Interviewer: The target is transcription elongation factor GreA, from the Patescibacteria group.
Target sequence: MDDNTHYLSKESLEDLKKEQETLRNTSIPEIAKRIDEAKQQGDLSENAEYHQAREDMAWAQGRVQELEQIINNAKIIVKQNTGTVSVGSTIQVEVNNKVKQYTIVGPQEINPAKGLISNESPLGEAFIGRTAGDVVEVKTPSGPTKYKIIEVK
Starting binder: GEEERRAYERLRREVKYLLLAFQDRVVIEQPDEAELREILEEKKAELRALIAERGGGVSPEAREELALYYAGKMQHFVEKTLRERQ

The two are predicted to dock like this:
């Protein structure tokens, strides 16, 4: 996240701009109200709503600043079909006798339900630079697991 | 100071790595909503433990801000994941 250049799709850039507007105009004011209401209820050290609202505010305020930086430094991903896994690549892997598909994206585009993994995560890092036929061992919650790269798209 | 800034950046990199590993776990295991919420609370506790253990040289205020921010990022990630499953 410390890189000045942020690679993302045009659709993702528009989504990030909408997220920023929503955070500024709706989310942060609503969270501020939650904090004020929780304060009126007494002992703040035991107030779960107060602590939750503070977490939400810290995230929301930090996210607005982060989005500003990303939007100002965005570059649209230019996919290169080199056969080597890079940001933007979609890969098919064999793991535990099953085929799975992952797409390597920047941290802003992660989506577990669609198999979009960060190039910066342990799993994503293991795949960067590899080619079809490579076997990579990744430490997972279930223990060391071997992934065989079948195809790089 | 410069020493505190360096300590803060080291700590921030460690907590970022914890977040990224958590996200990978969700991709790999595809936990249901109850499991995901349980894992989230375990990871928030792990985050605070990491900051307590490795936060030497960083002010109490900066440690608390970092904890709140990354706990919030974890919470938001879970909510987005559950929403995208709908």
């Amino acid at each position: 996240m410390d890189d000045n250049t942020h690679y993302l799709s045009k659709e993702s850039l528009e989504d990030l701009k909408k997220e920023q507007e929503t955070l500024r105009n709706t989310s942060i004011p609503e969270i501020a109200k939650r904090i004020d209401e929780a304060k009126q209820q007494g002992d703040l050290s035991e107030n779960a709503e107060y602590h939750q609202a503070r977490e939400d505010m810290a995230w929301a305020q930090g996210r607005v600043q982060e989005l500003e930086q990303i939007i100002n430094n965005a570059k649209i991903i230019v996919k290169q079909n080199t056969g080597t896994v890079s940001v933007g690549s979609t890969i098919q892997v064999e793991v535990n006798n099953k085929v799975k598909q992952y797409t390597i994206v920047g941290p802003q585009e992660i989506n577990p339900a669609k198999g979009l993994i960060s190039n910066e995560s342990p799993l994503g890092e293991a795949f960067i630079g590899r080619t079809a036929g490579d076997v990579v061992e990744v430490k997972t919650p279930s223990g060391p697991t071997k992934y065989k790269i079948i195809e790089v798209k | 100071g410069e020493e505190e800034r360096r300590a803060y950046e080291r700590l921030r990199r460690e907590v970022k790595y914890l977040l990224l590993a958590f996200q990978d776990r969700v991709v790999i295991e595809q936990p249901d909503e109850a499991e995901l919420r349980e894992i989230l609370e375990e990871k928030k506790a792990e985050l605070r433990a990491l900051i307590a253990e490795r936060g030497g040289g960083v002010s109490p205020e900066a440690r608390e801000e970092l904890a709140l921010y990354y706990a919030g990022k974890m919470q938001h990630f879970v909510e987005k994941t559950l929403r995208e499953r709908q």
Every structure and outcome we discuss is a model's prediction, not a measurement, so experiments could disagree.

Interviewer: Start with three replacements in the binder: Q to V at position 30, in a loop, plus H to W at position 76 and T to W at position 81, both in helix 3. Claim: this variant is a better binder than the starting design. Agree or disagree?

Designer: Disagree; it is predicted to bind worse, so the starting design stays the working design. There, the binder's Q30 hydrogen-bonds to the backbone of the target's P112, H76 packs against the target's W59, and T81 packs against P112. In the variant, none of the three new side chains is placed with confidence. Valine can't make a side-chain hydrogen bond, which may contribute, but the contacts can't settle the cause.

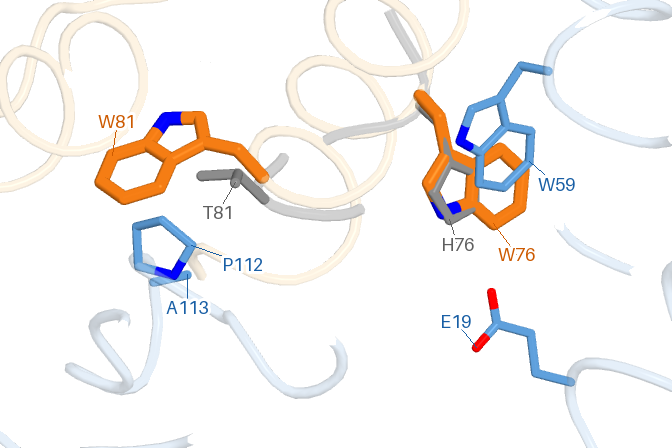
Binder replacements T to W at position 81 and H to W at position 76 (old gray, new orange), near target residues W59, P112 and A113 (blue). These views use one predicted model apiece and draw its polar contacts as dashes; some don't hold up in repeat predictions, and the text doesn't count them.

Interviewer: Now helix 1 of the binder: K to S at position 16, V to I at position 27 and E to D at position 29. Weaker or stronger?

Designer: Weaker, by prediction, and the working design is unchanged. K16 forms a salt bridge with the target's E120, while S16 has no steady contact. I27 still packs on the target's P112 and I117 but loses Y102. E29 packs on P141; the shorter D29 only grazes S142. Losing the charge pair at position 16 is a plausible reason, though the three changes come together.

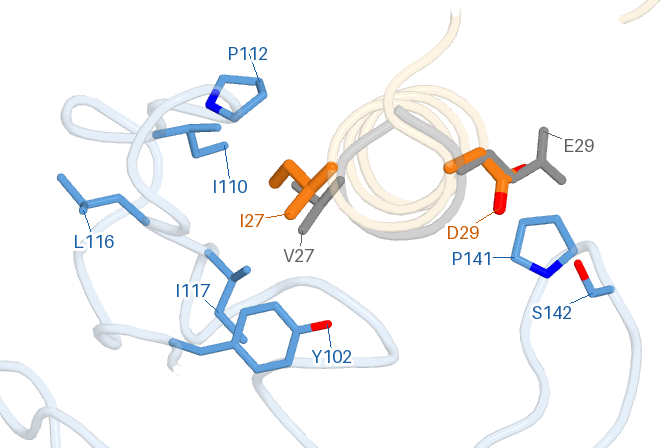
Binder replacements V to I at position 27 and E to D at position 29, near target residues Y102, P112, I117, P141 and S142.

Interviewer: V to I at position 27 again, now with K to A at position 73 and Q to N at position 75, both in helix 3. Does this trio reduce the binder's affinity for the target?

Designer: No, it is predicted to raise it, and all three replacements carry forward. I27 again keeps P112 and I117 without Y102. A73 still packs on the target's W59 but gives up K73's salt bridge with E66. Q75 has no steady contact, whereas N75 hydrogen-bonds to the target's E55 and D56. Those new polar contacts may outweigh the losses, which also include V26's packing on P112 and Q30's hydrogen bond to that residue's backbone.

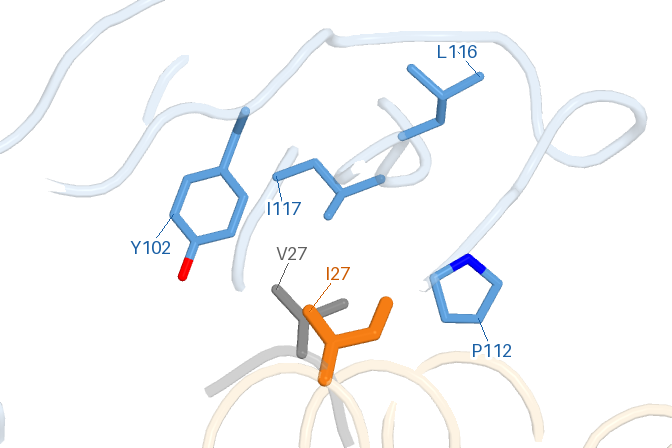
Binder replacement V to I at position 27, near target residues Y102, P112, L116 and I117.

Interviewer: Next, from the new working design: I to R at position 27, I to L at position 28 and N to V at position 75. I'm tempted to drop this variant from the panel. Would that mean missing a better binder?

Designer: No, drop it; predicted binding falls sharply, and the working design stands. R27 packs on the target's P112 and L116 rather than P112 and I117. L28 packs on T140 instead of L123. V75 merely brushes Q52, E55 and D56, where N75 hydrogen-bonds to the last two. Valine's side chain can't hydrogen-bond, so that loss may matter, but a charged arginine on a greasy patch could hurt as well.

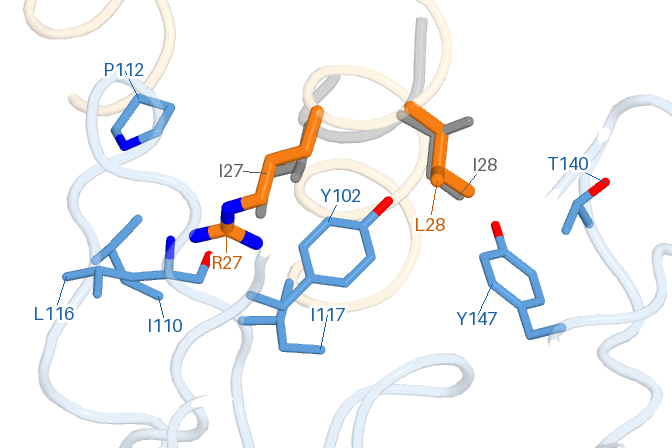
Binder replacements I to R at position 27 and I to L at position 28, near target residues Y102, P112, L116, I117 and T140.

Interviewer: R to Q at position 25 in helix 1, with L to V at position 68 and K to L at position 80 in helix 3. Can this variant out-bind the working design?

Designer: Yes, the prediction says it can, and these replacements are kept. Q25 packs on the target's P141, just as R25 does. V68 keeps E55 but loses R54. K80 hydrogen-bonds to the backbone of I110, while L80 only skims that residue. Elsewhere, Y69 loses a hydrogen bond to E66 and I28 gains packing on T140. On balance, these contacts don't explain the improvement.

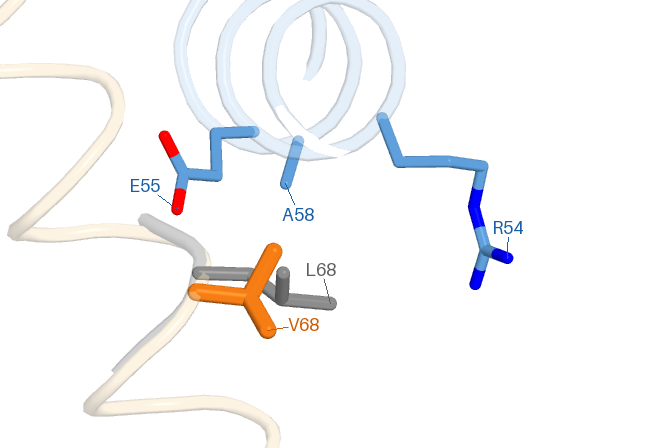
Binder replacement L to V at position 68, near target residues R54, E55 and A58.

Interviewer: K to E at position 44 in helix 2, V back to L at position 68, and N to A at position 75. Claim: this one is a better binder than the working design. Agree or disagree?

Designer: Disagree; it is predicted to bind far worse, and nothing carries over. K44 has a salt bridge with the target's E55; E44 has no steady contact, and two negative charges would tend to repel. L68 loses V68's packing on E55. A75 loses N75's hydrogen bonds to E55 and D56 and its packing on Q52. Y69 regains its hydrogen bond to E66, without rescuing the variant.

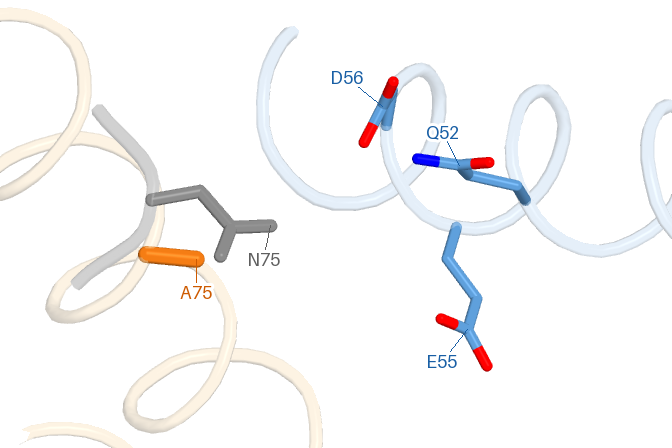
Binder replacement N to A at position 75, near target residues Q52, E55 and D56.

Interviewer: N to A at position 75 once more, this time with Y to R at position 17 and A to Y at position 21, both in helix 1. Weaker or stronger?

Designer: Much weaker, according to the model, so the working design holds. Y17 packs on the target's P122, and R17 finds no steady contact. Y21 packs on P122, as A21 does. A75 only touches Q52 lightly, and the hydrogen bonds to E55 and D56 are gone again. Alanine cannot replace those bonds, a likely part of the drop, but the loss at position 17 is mixed in.

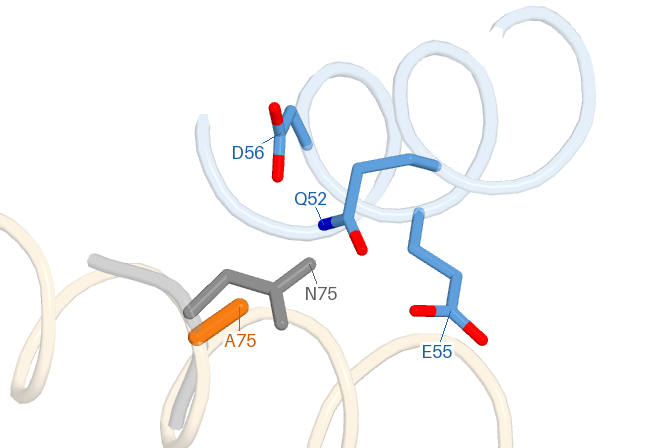
Binder replacement N to A at position 75, in the variant that also changes positions 17 and 21, near target residues Q52, E55 and D56.

Interviewer: A to Q at position 21, V to L at position 68 and F to N at position 77 in helix 3. Does this set reduce affinity for the target?

Designer: No, predicted affinity rises, and all three become part of the working design. Q21 has only a light touch on the target's P122, where A21 packs. L68 packs on both R54 and E55, against E55 alone for V68. F77 packs on P112, while N77 has no steady contact. V26 now packs on P112, and E84 on K114. The wider reach at position 68 may help, but the set doesn't isolate it.

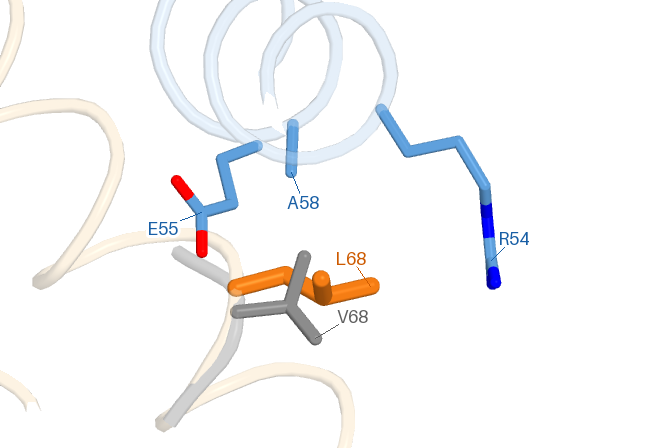
Binder replacement V to L at position 68, near target residues R54, E55 and A58.

Interviewer: K to R at position 16, D to K at position 24 in helix 1, and N to W at position 77. I'm tempted to drop this one too. Would we miss a better binder?

Designer: No, drop it; binding is predicted to decline, and the working design remains. D24 hydrogen-bonds to the target's S121 and to the backbone of L123, and packs on L123. K24 has no steady contact. R16 loses the salt bridge with E120 and just grazes P107; W77 lightly meets P112. The whole pose shifts, and Y17 and L20 lose their packing. Reversing the charge at position 24 may contribute, but the shift blurs the cause.

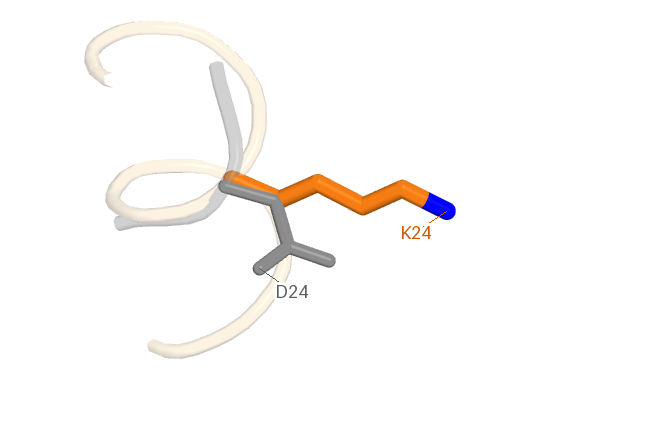
Binder replacement D to K at position 24, with the old binder laid onto the new pose; no target residue is close enough to be drawn.

Interviewer: R to E at position 48 in helix 2, N to M at position 77, and E to L at position 84 in helix 3. Can it out-bind the working design?

Designer: No, it is predicted to tie, so the working design isn't replaced. Position 48 has no steady target contact before or after. M77 packs on the target's P112, where N77 has no steady contact. L84 keeps E84's packing on A113 and K114 but can't form its salt bridge with K114. The gain at 77 may offset the loss at 84.

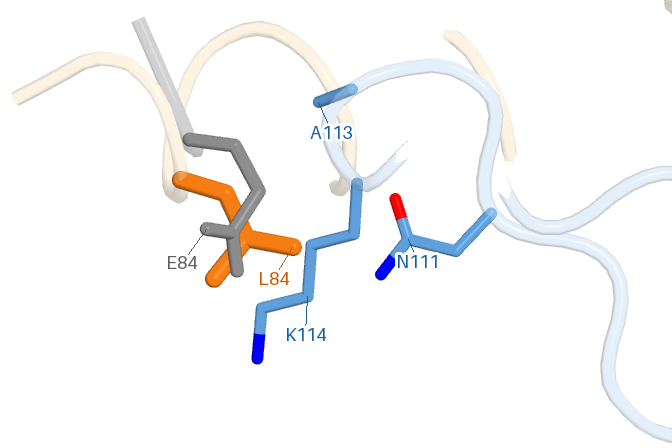
Binder replacement E to L at position 84, near target residues N111, A113 and K114.

Interviewer: L to S at position 20 and D to L at position 24, both in helix 1, with L to E at position 68. Claim: this is a better binder than the working design. Agree or disagree?

Designer: Disagree; the model has it binding worse, and the design stays put. L20 packs on the target's E120 and S121, but S20 holds neither. L24 packs on P122, L123 and P141, yet forfeits D24's hydrogen bonds to S121 and the backbone of L123. E68 gains a salt bridge with R54 but no longer packs on E55. Added grease at position 24 may not repay the lost polar contacts, though three changes are tangled here.

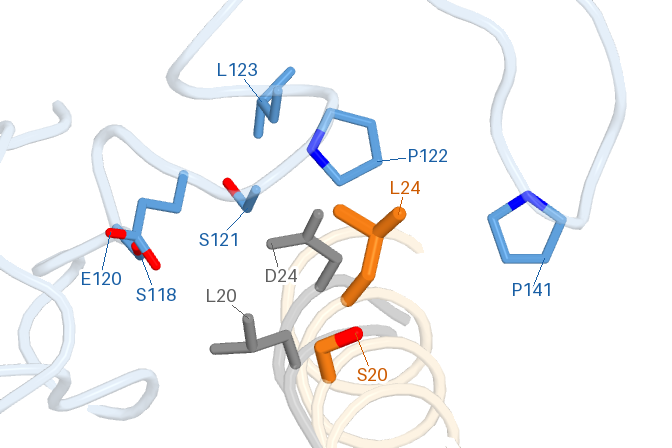
Binder replacements D to L at position 24 and L to S at position 20, near target residues E120, S121, P122, L123 and P141.

Interviewer: I to D at position 27 and E to K at position 84. Weaker or stronger?

Designer: Weaker, as predicted, and neither replacement is kept. I27 packs on the target's Y102, P112 and I117. D27 hydrogen-bonds to Y102 and packs on it, but loses the other two. K84 keeps packing on A113 but loses K114 entirely. Lysine facing lysine puts like charges together, a reasonable suspect alongside the charge placed at position 27.

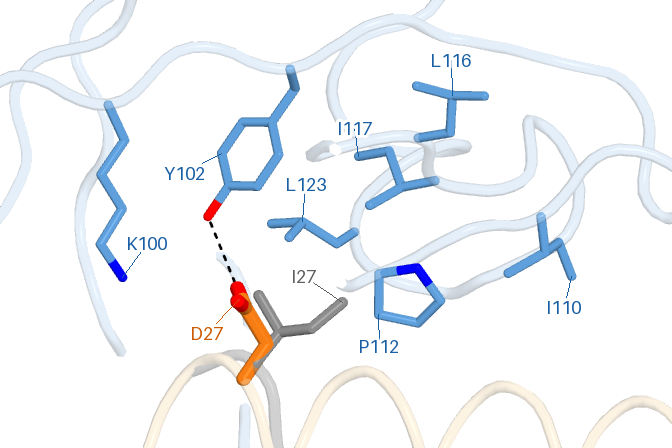
Binder replacement I to D at position 27, near target residues Y102, P112, L116 and I117.

Interviewer: I to L at position 28, R to H at position 48, and Y to W at position 69 in helix 3. Does this variant lower the affinity?

Designer: Yes, predicted affinity goes down, so the working design continues. L28 keeps I28's packing on the target's L123 and T140, and position 48 still has no steady contact. Y69 packs on W59 and G62; W69 keeps only W59. V26 also loses P112, and E84 its salt bridge with K114. The bulkier tryptophan may fit less well beside G62, but that is tentative.

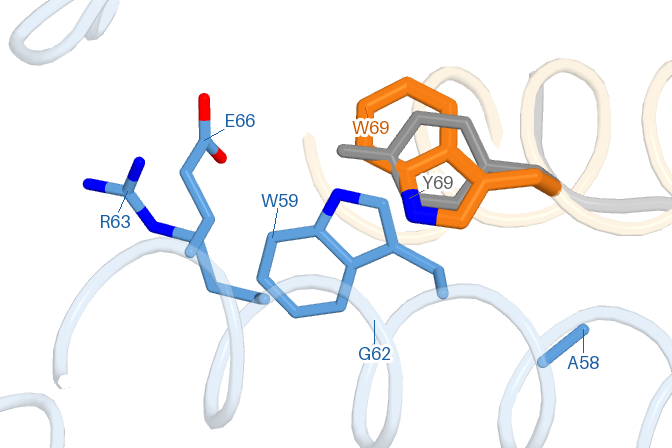
Binder replacement Y to W at position 69, near target residues A58, W59, G62, R63 and E66.

Interviewer: K to R at position 44 and H to R at position 76. If I drop this variant, do I miss a better binder?

Designer: Yes, keep it; it is predicted to bind better, and both arginines join the working design. R44 preserves K44's salt bridge with the target's E55. H76 packs on W59; R76 does too, and adds packing and a salt bridge with E109. That extra pairing of opposite charges is the likeliest reason, though the two replacements aren't tested apart.

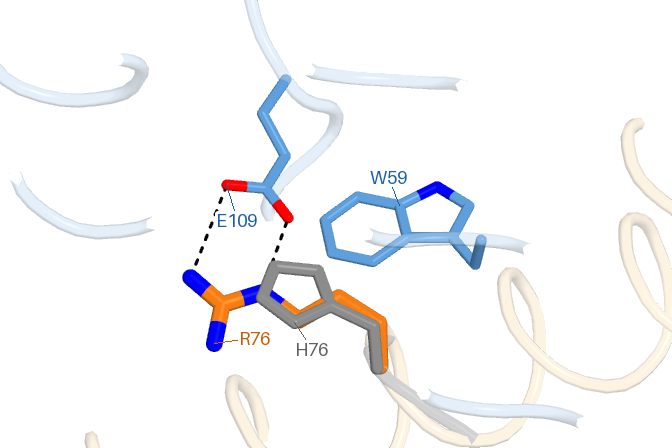
Binder replacement H to R at position 76, near target residues W59 and E109.

Interviewer: I to A at position 27, N to S at position 75, and R back to H at position 76. Can this variant out-bind the working design?

Designer: No, it falls far short in the prediction, and the working design is untouched. A27 keeps the target's P112 but loses Y102 and I117. S75 only brushes Q52, E55 and D56, without N75's hydrogen bonds. H76 keeps W59 but loses E109. Alanine's smaller greasy surface may be one cause among several.

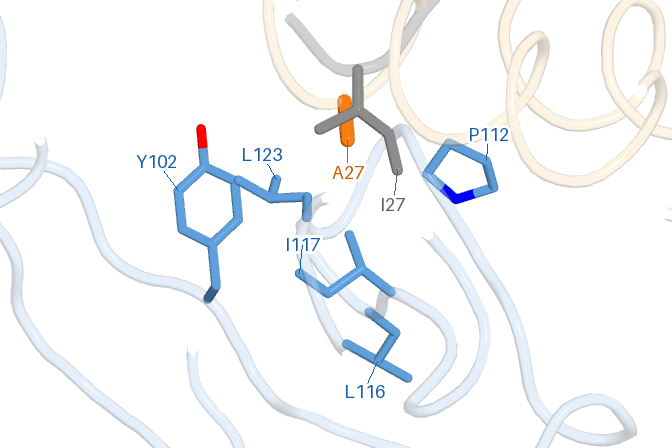
Binder replacement I to A at position 27, near target residues Y102, P112, L116 and I117.

Interviewer: Q to I at position 23 in helix 1, L to V at position 68, and L to V at position 80. Claim: it binds better than the working design. Agree or disagree?

Designer: Disagree; it is predicted to bind far worse and is set aside. I23 keeps Q23's packing on the target's I110 and adds P112. V68 holds E55 but not R54. L80 packs on E109, while V80 only grazes N111. R76 also loses its packing and salt bridge with E109. The smaller valines may give up useful contact, but no single change can be blamed.

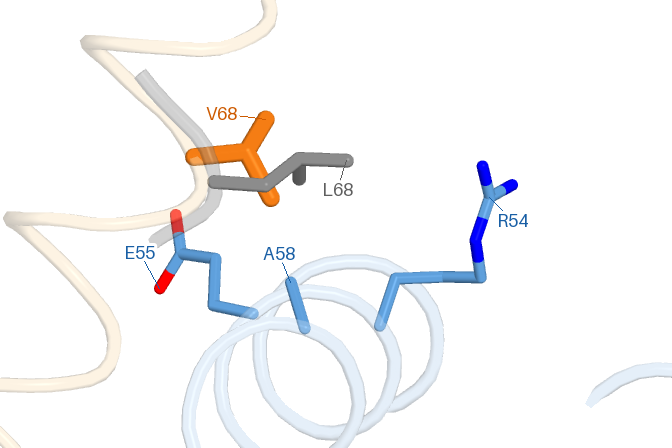
Binder replacement L to V at position 68, in the variant that also changes positions 23 and 80, near target residues R54, E55 and A58.

Interviewer: So which design finishes best?

Designer: The one carrying K to R at 44 and H to R at 76 on top of the earlier gains. It is predicted to bind far better than the start.
Final binder: GEEERRAYERLRREVKYLLLQFQDQVIIEQPDEAELREILEEKRAELRALIAERGGGVSPEAREELALYYAGAMNRNVELTLRERQ

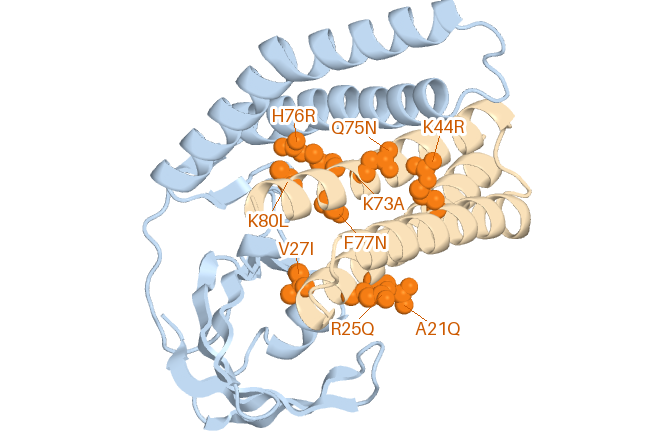
The whole final complex, with the target pale blue, the binder pale orange, and the side chains that differ from the start shown as orange spheres.

Interviewer: What does this target want from a binder?

Designer: The predictions favor three helices that mix greasy packing with well-placed polar groups. In helix 1, position 27 favors a mid-sized greasy side chain against the target's Y102, P112 and I117; variants with arginine, aspartate or alanine there all lose. Valine to isoleucine sits in one losing set and one winning set, so that choice is open. D24 looks worth keeping for S121 and L123, since both lysine and leucine appear in weaker variants. K16, Y17 and L20 also look worth keeping, on thinner evidence.

In helix 2, position 44 wants a positive charge facing E55, and glutamate is best avoided. In helix 3, N75 is the most consistent signal: valine, alanine and serine all lose its hydrogen bonds to E55 and D56, and every variant carrying them falls far behind, always with other changes aboard. R76 suits W59 and E109 together.

Some positions stay less certain. At 68, leucine and valine each appear in winning and losing sets. At 84, leucine ties with glutamate, but lysine, facing K114, is one to avoid. And at 77, contact with P112 seems dispensable: asparagine has none, yet sits in the best design.